A protein surface that mixes small polar groups with hydrocarbon side chains poses a chemical problem: a binder must shield the nonpolar parts from water without leaving charges or hydrogen-bonding groups buried and unpartnered. The surface considered here, formed by helices and adjoining loops, belonged to a DUF1311 domain-containing protein from Acinetobacter, and the binder was a nanobody of 121 residues. All structures and outcomes were computed, and no affinity was measured.

Target sequence: MRQKVIYSATLLVSSLLMSNTHAASFSCKAAKLKAEQKICYTLVLNDADVRLATTYQIVLHALPMGGRDAEKDQQFKWLKQRNACGSNTQCIQRAYQQRQQQLDLLLQERVLSHGPF

Starting nanobody: QVQLQESGGGLVQAGGSLRLSCAASRSLDGSVFLNWYRQPPGMQRELVATIIFEDLLIYADSVKGRFTISRDRARNTVYLQMNSLKPEDTGVYYCNAQSFNMRSKTFTDYWGQGTQVTVSS

The predicted pose of the binder on its target:
């Protein structure tokens, strides 16, 4: 009985580690960049990607055409900076935290000035 | 479909307190915005408070320091604690939940029917 529990716990841990392969902004199946692969296998970075990607799309929804283009350019520049982190978890996490703060300010201002979407 | 139902409104003296509840028919997990609005008599509906992504709280200047938005995730309920009530807080209070679909890039939006709050002087 104890040996069955030990085996089951070991297998579950291994399966969970191998099956954590999604992100909101890109396909983990096709991920070739070191940063993307790191995000796919690191739960806290994966969660950061989900929130940031959702926030980004909502901000784009709220902006007029000229503001949308400027924000798309900022996002492209930020993605290059994030990807330059390689496999460094702390570098990637800081990149997400800093960008999330920028997008959150835009979202908060939009909500206060215009109400619901 | 999510149905929202407000309760806890009523008549209260100035300086008093009320707690509004917004019960949801199913989980509000996945909502980006959880909002309270109010419509004062003869005026347009205005935002009172919002929870964004479960951790960003925003209040209208007129209620800041007096009102608190919160939620109980297990009960699928959003609250508005209203303290130090003033006659100008009189109005119909509406609960609103918004989610965003990342594929379609569209909002889905649910409103309650509203609950009357009347603050007498």
């Amino acid at each position: 009985m104890r040996q069955k529990v030990i085996y089951s716990a070991t297998l579950l841990v291994s399966s969970l580690l191998m099956s954590n392969t999604h992100a909101a902004s890109f396909s983990c199946k096709a991920a070739k960049l070191k940063a993307e692969q790191k995000i796919c296998y690191t739960l806290v970075l994966n969660d950061a990607d989900v929130r940031l990607a959702t926030t980004y799309q909502i901000v784009l929804h709220a902006l007029p055409m000229g503001g949308r283009d400027a924000e798309k350019d900022q996002q492209f520049k930020w993605l290059k900076q994030r990807n330059a982190c390689g496999s460094n978890t702390q570098c990637i996490q800081r990149a997400y935290q800093q960008r999330q703060q920028q997008l959150d300010l835009l979202l908060q201002e939009r909500v206060l000035s215009h109400g619901p979407f | 479909q999510v149905q929202l139902q407000e309760s806890g409104g009523g008549l209260v003296q100035a300086g008093g307190s009320l707690r509004l509840s917004c019960a949801a028919s199913r989980s509000l997990d996945g909502s980006v915005f959880l909002n309270w609005y109010r419509q004062p008599p003869g005026m347009q509906r205005e935002l009172v408070a919002t929870i964004i992504f479960e951790d960003l709280l925003i209040y209208a200047d007129s209620v800041k320091g007096r009102f608190t938005i919160s939620r109980d995730r297990a009960r699928n309920t959003v609250y508005l604690q209203m303290n130090s009530l003033k006659p100008e807080d009189t109005g119909v209070y509406y609960c609103n939940a918004q989610s965003f679909n990342m594929r379609s890039k569209t909002f889905t939006d649910y409103w309650g029917q509203g609950t009357q709050v009347t603050v007498s002087s």

Residues were numbered sequentially along each chain, without an antibody numbering scheme. In the starting model, the binder's CDR1 and CDR3 loops lay against the helical stretch around target Gln57 and Ile58 and reached the terminal Phe117. CDR2 spanned the target from Arg51 to a second helical stretch containing Asp104, Gln108 and Leu112. Each mutant was built from and compared with the best design so far, the current lead, beginning with this one.

If Phe33Tyr were made, the calculations indicated, binding would probably be severely compromised. Binder Phe33, in CDR1, had packed against target Phe117, whereas the mutant could not be placed on the target with confidence. Tyrosine adds only a hydroxyl, which suggested that this nonpolar site lacked either room or a hydrogen-bonding partner for it.

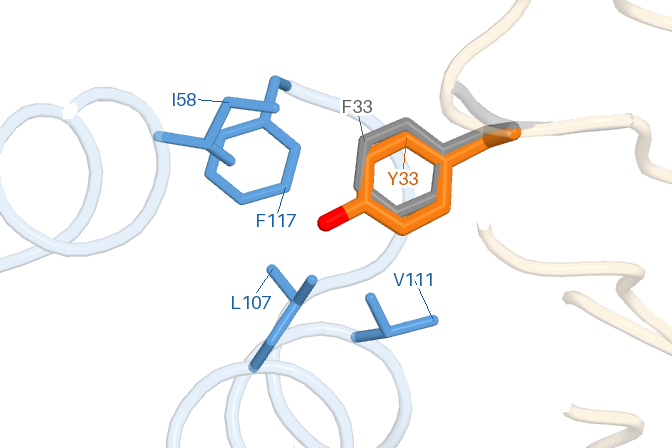
Phe33Tyr laid onto the earlier pose, with the old side chain in gray, the new one in orange and target Ile58, Leu107, Val111 and Phe117 in blue. The close-ups each come from a single predicted structure, whose polar contacts are dashed; the text goes by what most predictions agree on, which may be fewer bonds.

Ile52Leu yielded a binder predicted to grip the target less firmly than the current lead. In CDR2, the isoleucine had only grazed target Leu107 and Val111, while the leucine rested against Leu107 alone. Moving the branch point may have suited the local shape less well, although the contacts did not clearly explain the decline.

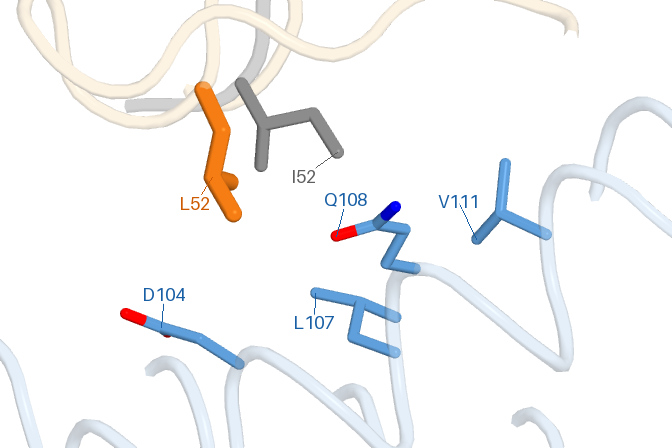
Ile52Leu beside target Asp104, Leu107, Gln108 and Val111.

In the modelling, Phe100Tyr/Phe107Glu appeared to compromise binding greatly. Both rings belonged to CDR3: binder Phe100 had covered target Gln57 and Ile58, and binder Phe107 had met target Ile58, His61 and Phe117. No reliable complex emerged for the mutant. A hydroxyl and a carboxylate would both be costly to bury here, but their effects could not be separated.

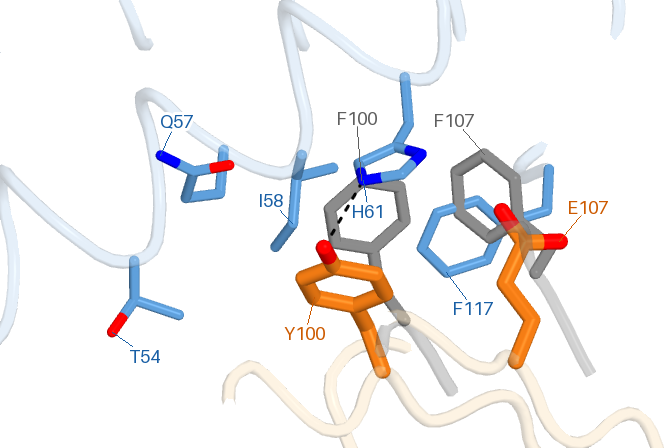
Phe100Tyr/Phe107Glu with target Thr54, Gln57, Ile58, His61 and Phe117.

As a variant of the current lead, Gln98Asp was predicted to be a much weaker binder. The CDR3 glutamine had only brushed target Pro116 and Phe117, yet with aspartate the binding mode became uncertain. A shorter, charged side chain was plausibly a poor neighbor for these nonpolar rings.

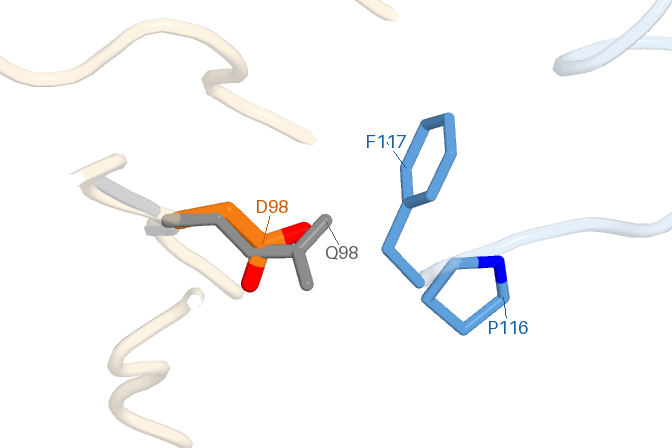
Gln98Asp laid onto the earlier pose, near target Pro116 and Phe117.

Following Ile58Asn/Phe100Ile, the nanobody was expected to bind far less tightly. The binder's own Ile58, in CDR2, had packed against target Gln108 and Leu112, and its Phe100 against target Gln57 and Ile58. The mutant had no dependable placement. Either the polar amide beside a leucine or the loss of the flat ring could have been responsible.

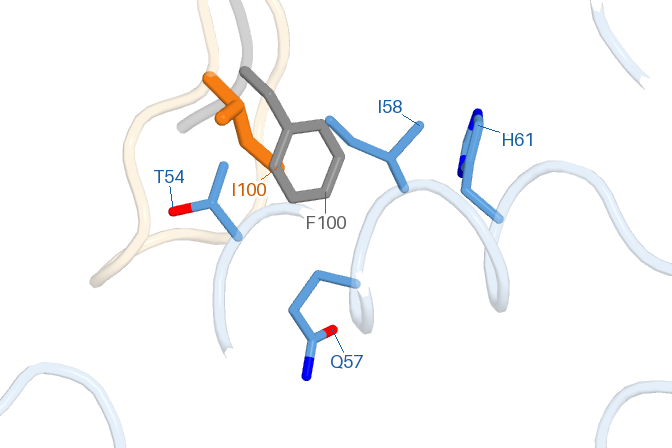
Phe100Ile with target Thr54, Gln57, Ile58 and His61.

If Lys105Asp were made, modelled binding would probably be improved. The CDR3 lysine had simply leaned on target Gln57, whereas the aspartate hydrogen-bonded to Gln57 and His61 and packed against the histidine. A short acceptor evidently suited these donors better than a long cation. Binder Met102 also gained a backbone hydrogen bond to target Gln57 and contact with Ala24, and binder Gln98 settled against target Phe117, although framework Tyr37 left target Pro116. This mutant became the current lead.

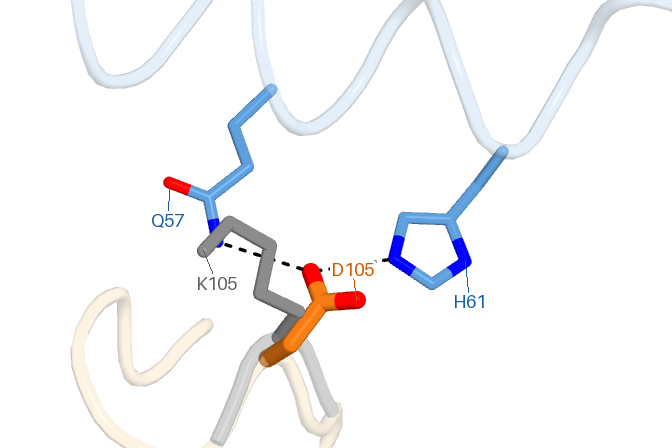
Lys105Asp beside target Gln57 and His61.

Asp55Tyr/Phe100Leu yielded a binder predicted to hold the target much less firmly. Binder Asp55, in CDR2, had formed a salt bridge with target Arg51, and binder Phe100 had lain across target Gln57, Ile58 and His61. No credible arrangement was found for the mutant, which lacked both the charge and the ring, so neither loss could be singled out.

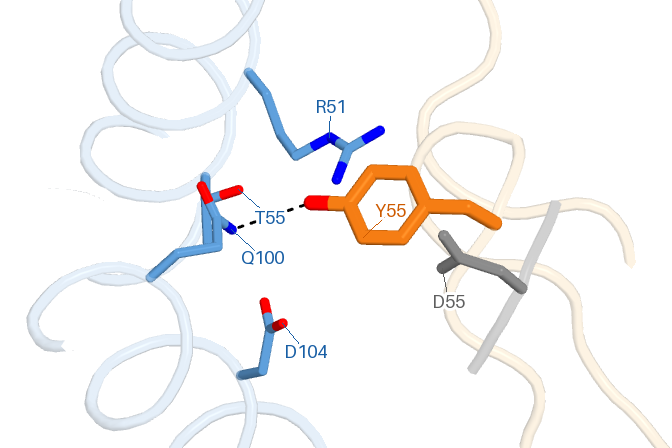
Asp55Tyr with target Arg51, Thr55, Gln100 and Asp104.

In the calculations, Phe53Leu appeared to weaken binding sharply. This CDR2 ring had spread over target Arg51, Thr54 and Thr55, but leucine reached only Thr55. A new contact between binder Ile52 and target Val111 did not compensate. The broad aromatic face seemed better able to cover the arginine side chain and the adjacent helix surface.

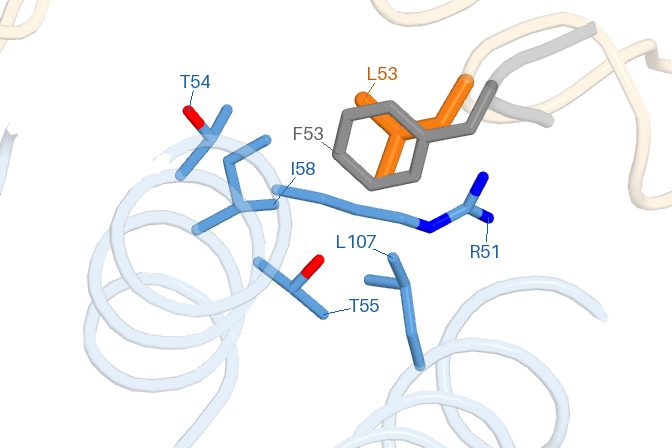
Phe53Leu among target Arg51, Thr54, Thr55, Ile58 and Leu107.

Relative to the current lead, Met102Leu was modelled as a far weaker binder. The CDR3 methionine had touched target Ala24, Ala53, Thr54 and Gln57, with its backbone hydrogen-bonded to Gln57. Leucine kept no consistent contact, and the nanobody shifted, losing the bond from its Asp105 to target Gln57 and the packing of its Phe33 and Leu47 on target Pro116. A flexible, unbranched chain probably fitted where a branched one could not.

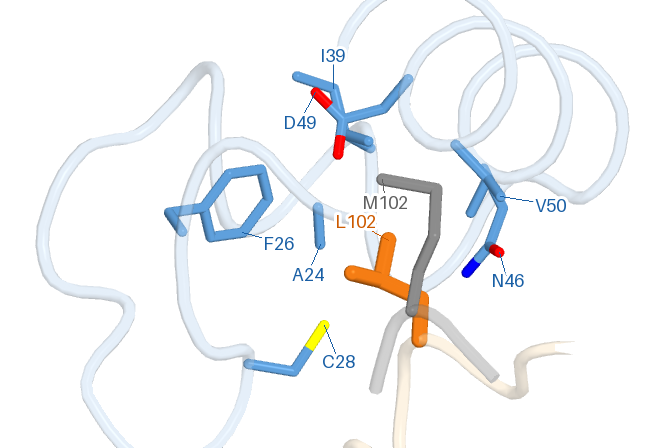
Met102Leu with the old binder laid onto the new pose, near target Ala24, Phe26, Asn46, Asp49 and Val50.

Following Gln98Phe, the nanobody was predicted to bind much less tightly. In the current lead, binder Gln98 packed against target Pro116 and Phe117 and hydrogen-bonded to the Phe117 backbone. The mutant could not be positioned reliably. Since aspartate had also fared badly, the site seemed to prefer a neutral side chain of moderate size that could donate a hydrogen bond.

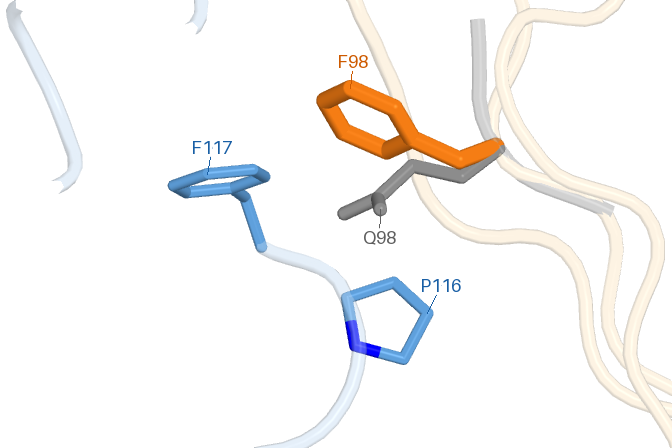
Gln98Phe laid onto the earlier pose, beside target Pro116 and Phe117.

If Phe100Leu were made alone, predicted binding would probably be greatly impaired. The ring's packing on target Gln57, Ile58 and His61 gave way to an ill-defined complex, suggesting that hydrophobicity was insufficient without the aromatic shape. This substitution could by itself account for the result of Asp55Tyr/Phe100Leu, leaving the value of the salt bridge unresolved.

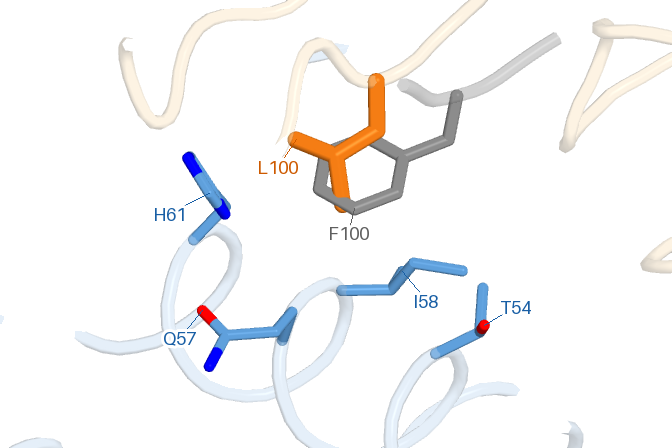
Phe100Leu with target Thr54, Gln57, Ile58 and His61.

Asp109Ser yielded a binder computed to grip the target more firmly. Neither residue at this CDR3 position made lasting contact with the target, so the effect was presumably indirect, perhaps through charge or loop conformation. In the binder's framework, Tyr37 and Trp111 came to rest on target Pro116, and Leu47 moved from Pro116 to Leu112. Binder Phe33 lost target Pro116, and binder Phe100 lost His61. The mutant was carried forward as the current lead.

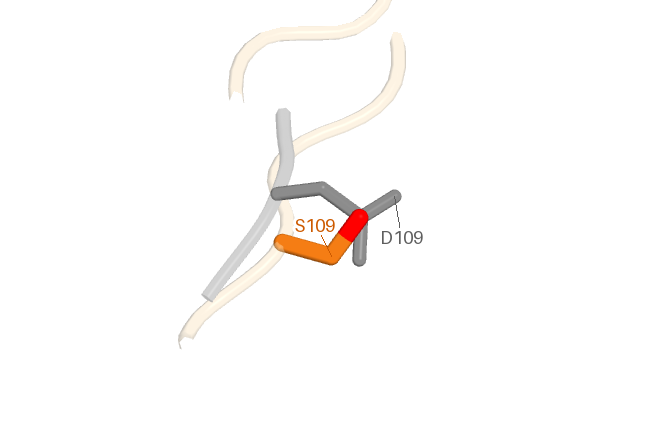
Asp109Ser, with no target residue close enough to be drawn.

In the modelling, Ser31Met/Ile52Phe appeared to boost binding. Binder position 31, in CDR1, had no stable target contact before or after. At position 52, isoleucine had packed only on target Leu107, whereas phenylalanine extended across target Thr55, Ile58 and Leu107. Binder Ile58 gained target Val111, while binder Phe53 gave up Thr55. Fuller packing between the helices was the likelier explanation, though neither substitution was tested alone. Both were retained in the new current lead.

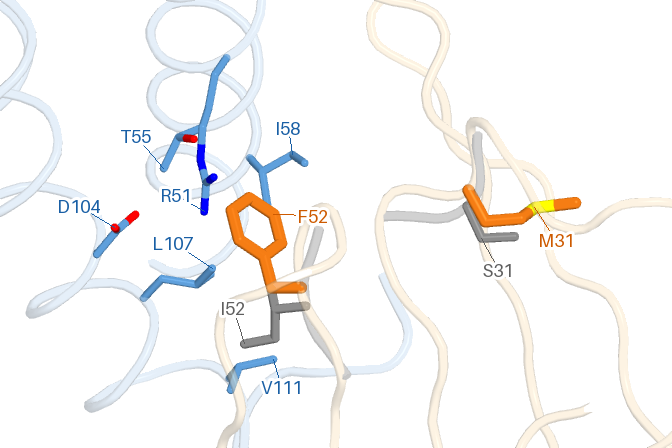
Ser31Met/Ile52Phe with target Arg51, Thr55, Ile58, Leu107 and Val111.

As a variant of the current lead, Val32Ile was predicted to be about equally effective. The CDR1 valine had packed on target Ile58. Isoleucine kept that contact and reached target Thr54, as did binder Phe100. The extra carbon was apparently accommodated without clear benefit, and valine was kept.

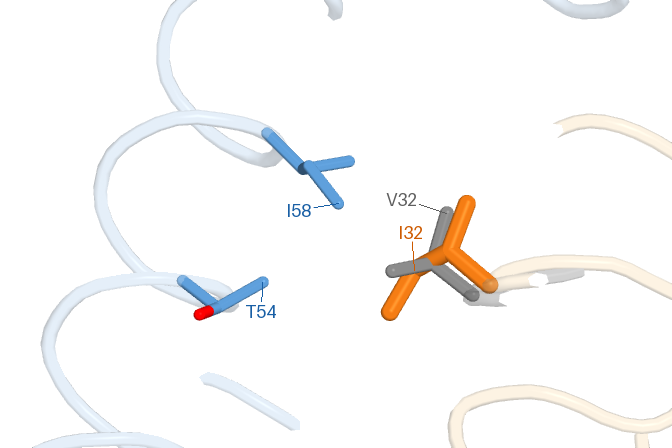
Val32Ile beside target Thr54 and Ile58.

Following Phe52Gly/Phe53Tyr, the nanobody was expected to bind far less tightly. Glycine retained none of the ring's packing on target Thr55, Ile58 and Leu107. Binder residue 53 exchanged target Arg51 for Thr55 and Ile58, keeping Thr54 and hydrogen-bonding to Thr55. The nanobody shifted, its Phe33 and Tyr37 finding new contacts around target Leu112, but the Arg51 salt bridge and the packing of Phe33 on target Phe117 disappeared. The space left by glycine may have driven this rearrangement, although the tyrosine could have contributed.

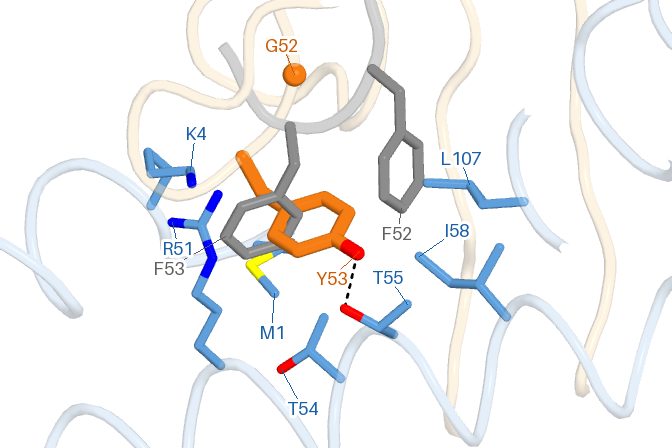
Phe52Gly/Phe53Tyr with target Arg51, Thr54, Thr55, Ile58 and Leu107.

If Phe100Ser were made, computed binding would probably be much reduced. In place of a ring packed on target Gln57 and Ile58, serine merely skimmed Thr54 and Gln57. Binder Val32 slipped from target Ile58 to Thr54, binder Phe33 lost target Leu107, and the Met102 backbone bond to target Gln57 broke, although binder Phe107 gained contact with that glutamine. The ring at position 100 thus seemed to support its neighbors too.

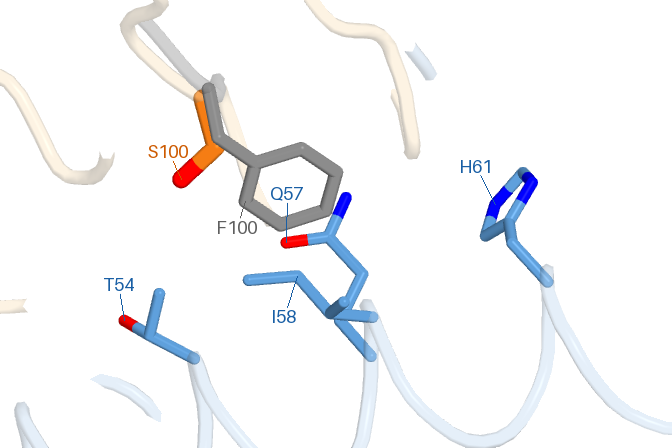
Phe100Ser with target Thr54, Gln57, Ile58 and His61.

Phe107Trp yielded a binder predicted to grip the target much less firmly. Tryptophan kept target Ile58 and Phe117 but lost His61. Binder Val32 also parted from target Ile58, and binder Leu47 and Ile58 from target Val111. The larger ring probably wedged the surfaces apart.

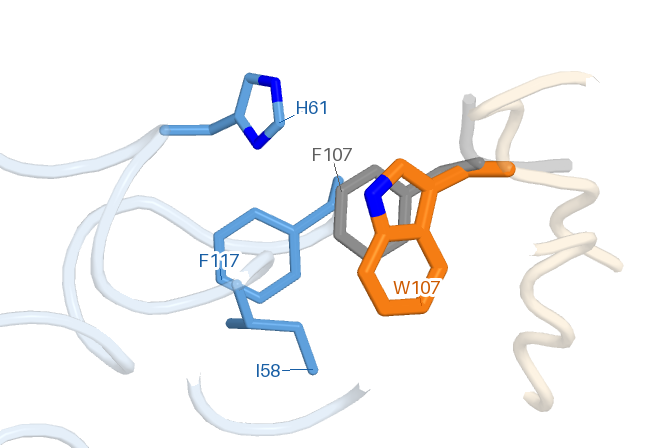
Phe107Trp among target Ile58, His61 and Phe117.

The best design overall therefore carried Ser31Met/Ile52Phe/Lys105Asp/Asp109Ser. Its interface was modelled with confidence, and it was predicted to bind far better than the starting nanobody.

Final nanobody: QVQLQESGGGLVQAGGSLRLSCAASRSLDGMVFLNWYRQPPGMQRELVATIFFEDLLIYADSVKGRFTISRDRARNTVYLQMNSLKPEDTGVYYCNAQSFNMRSDTFTSYWGQGTQVTVSS

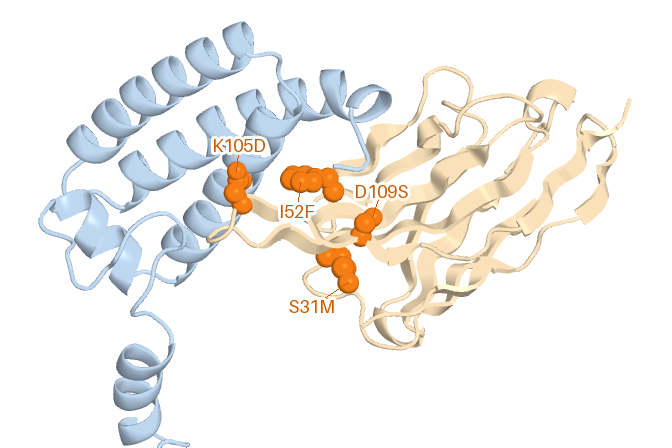
The whole final complex, with the target in pale blue, the binder in pale orange and the side chains that differ from the start as orange spheres.

The predictions favored a closely fitted aromatic core around target Ile58, supplied by binder phenylalanines 33, 100 and 107 and probably 52, with Phe53 covering target Arg51 and Thr54. Around this core, they favored a flexible methionine at binder position 102, a neutral glutamine at 98 beside target Pro116, and an aspartate at 105 to accept hydrogen bonds from target Gln57 and His61. Serine was preferred to aspartate at binder position 109, and either valine or isoleucine served at 32. Binder Asp55, paired with target Arg51, and binder Ile58, against the second helix, remained in place, though neither was tested alone. The changes to avoid, according to the models, were shrinking the rings at 53 or 100, adding a hydroxyl at 33, enlarging the ring at 107, placing leucine at 52 or 102, and introducing a negative charge or aromatic bulk at 98.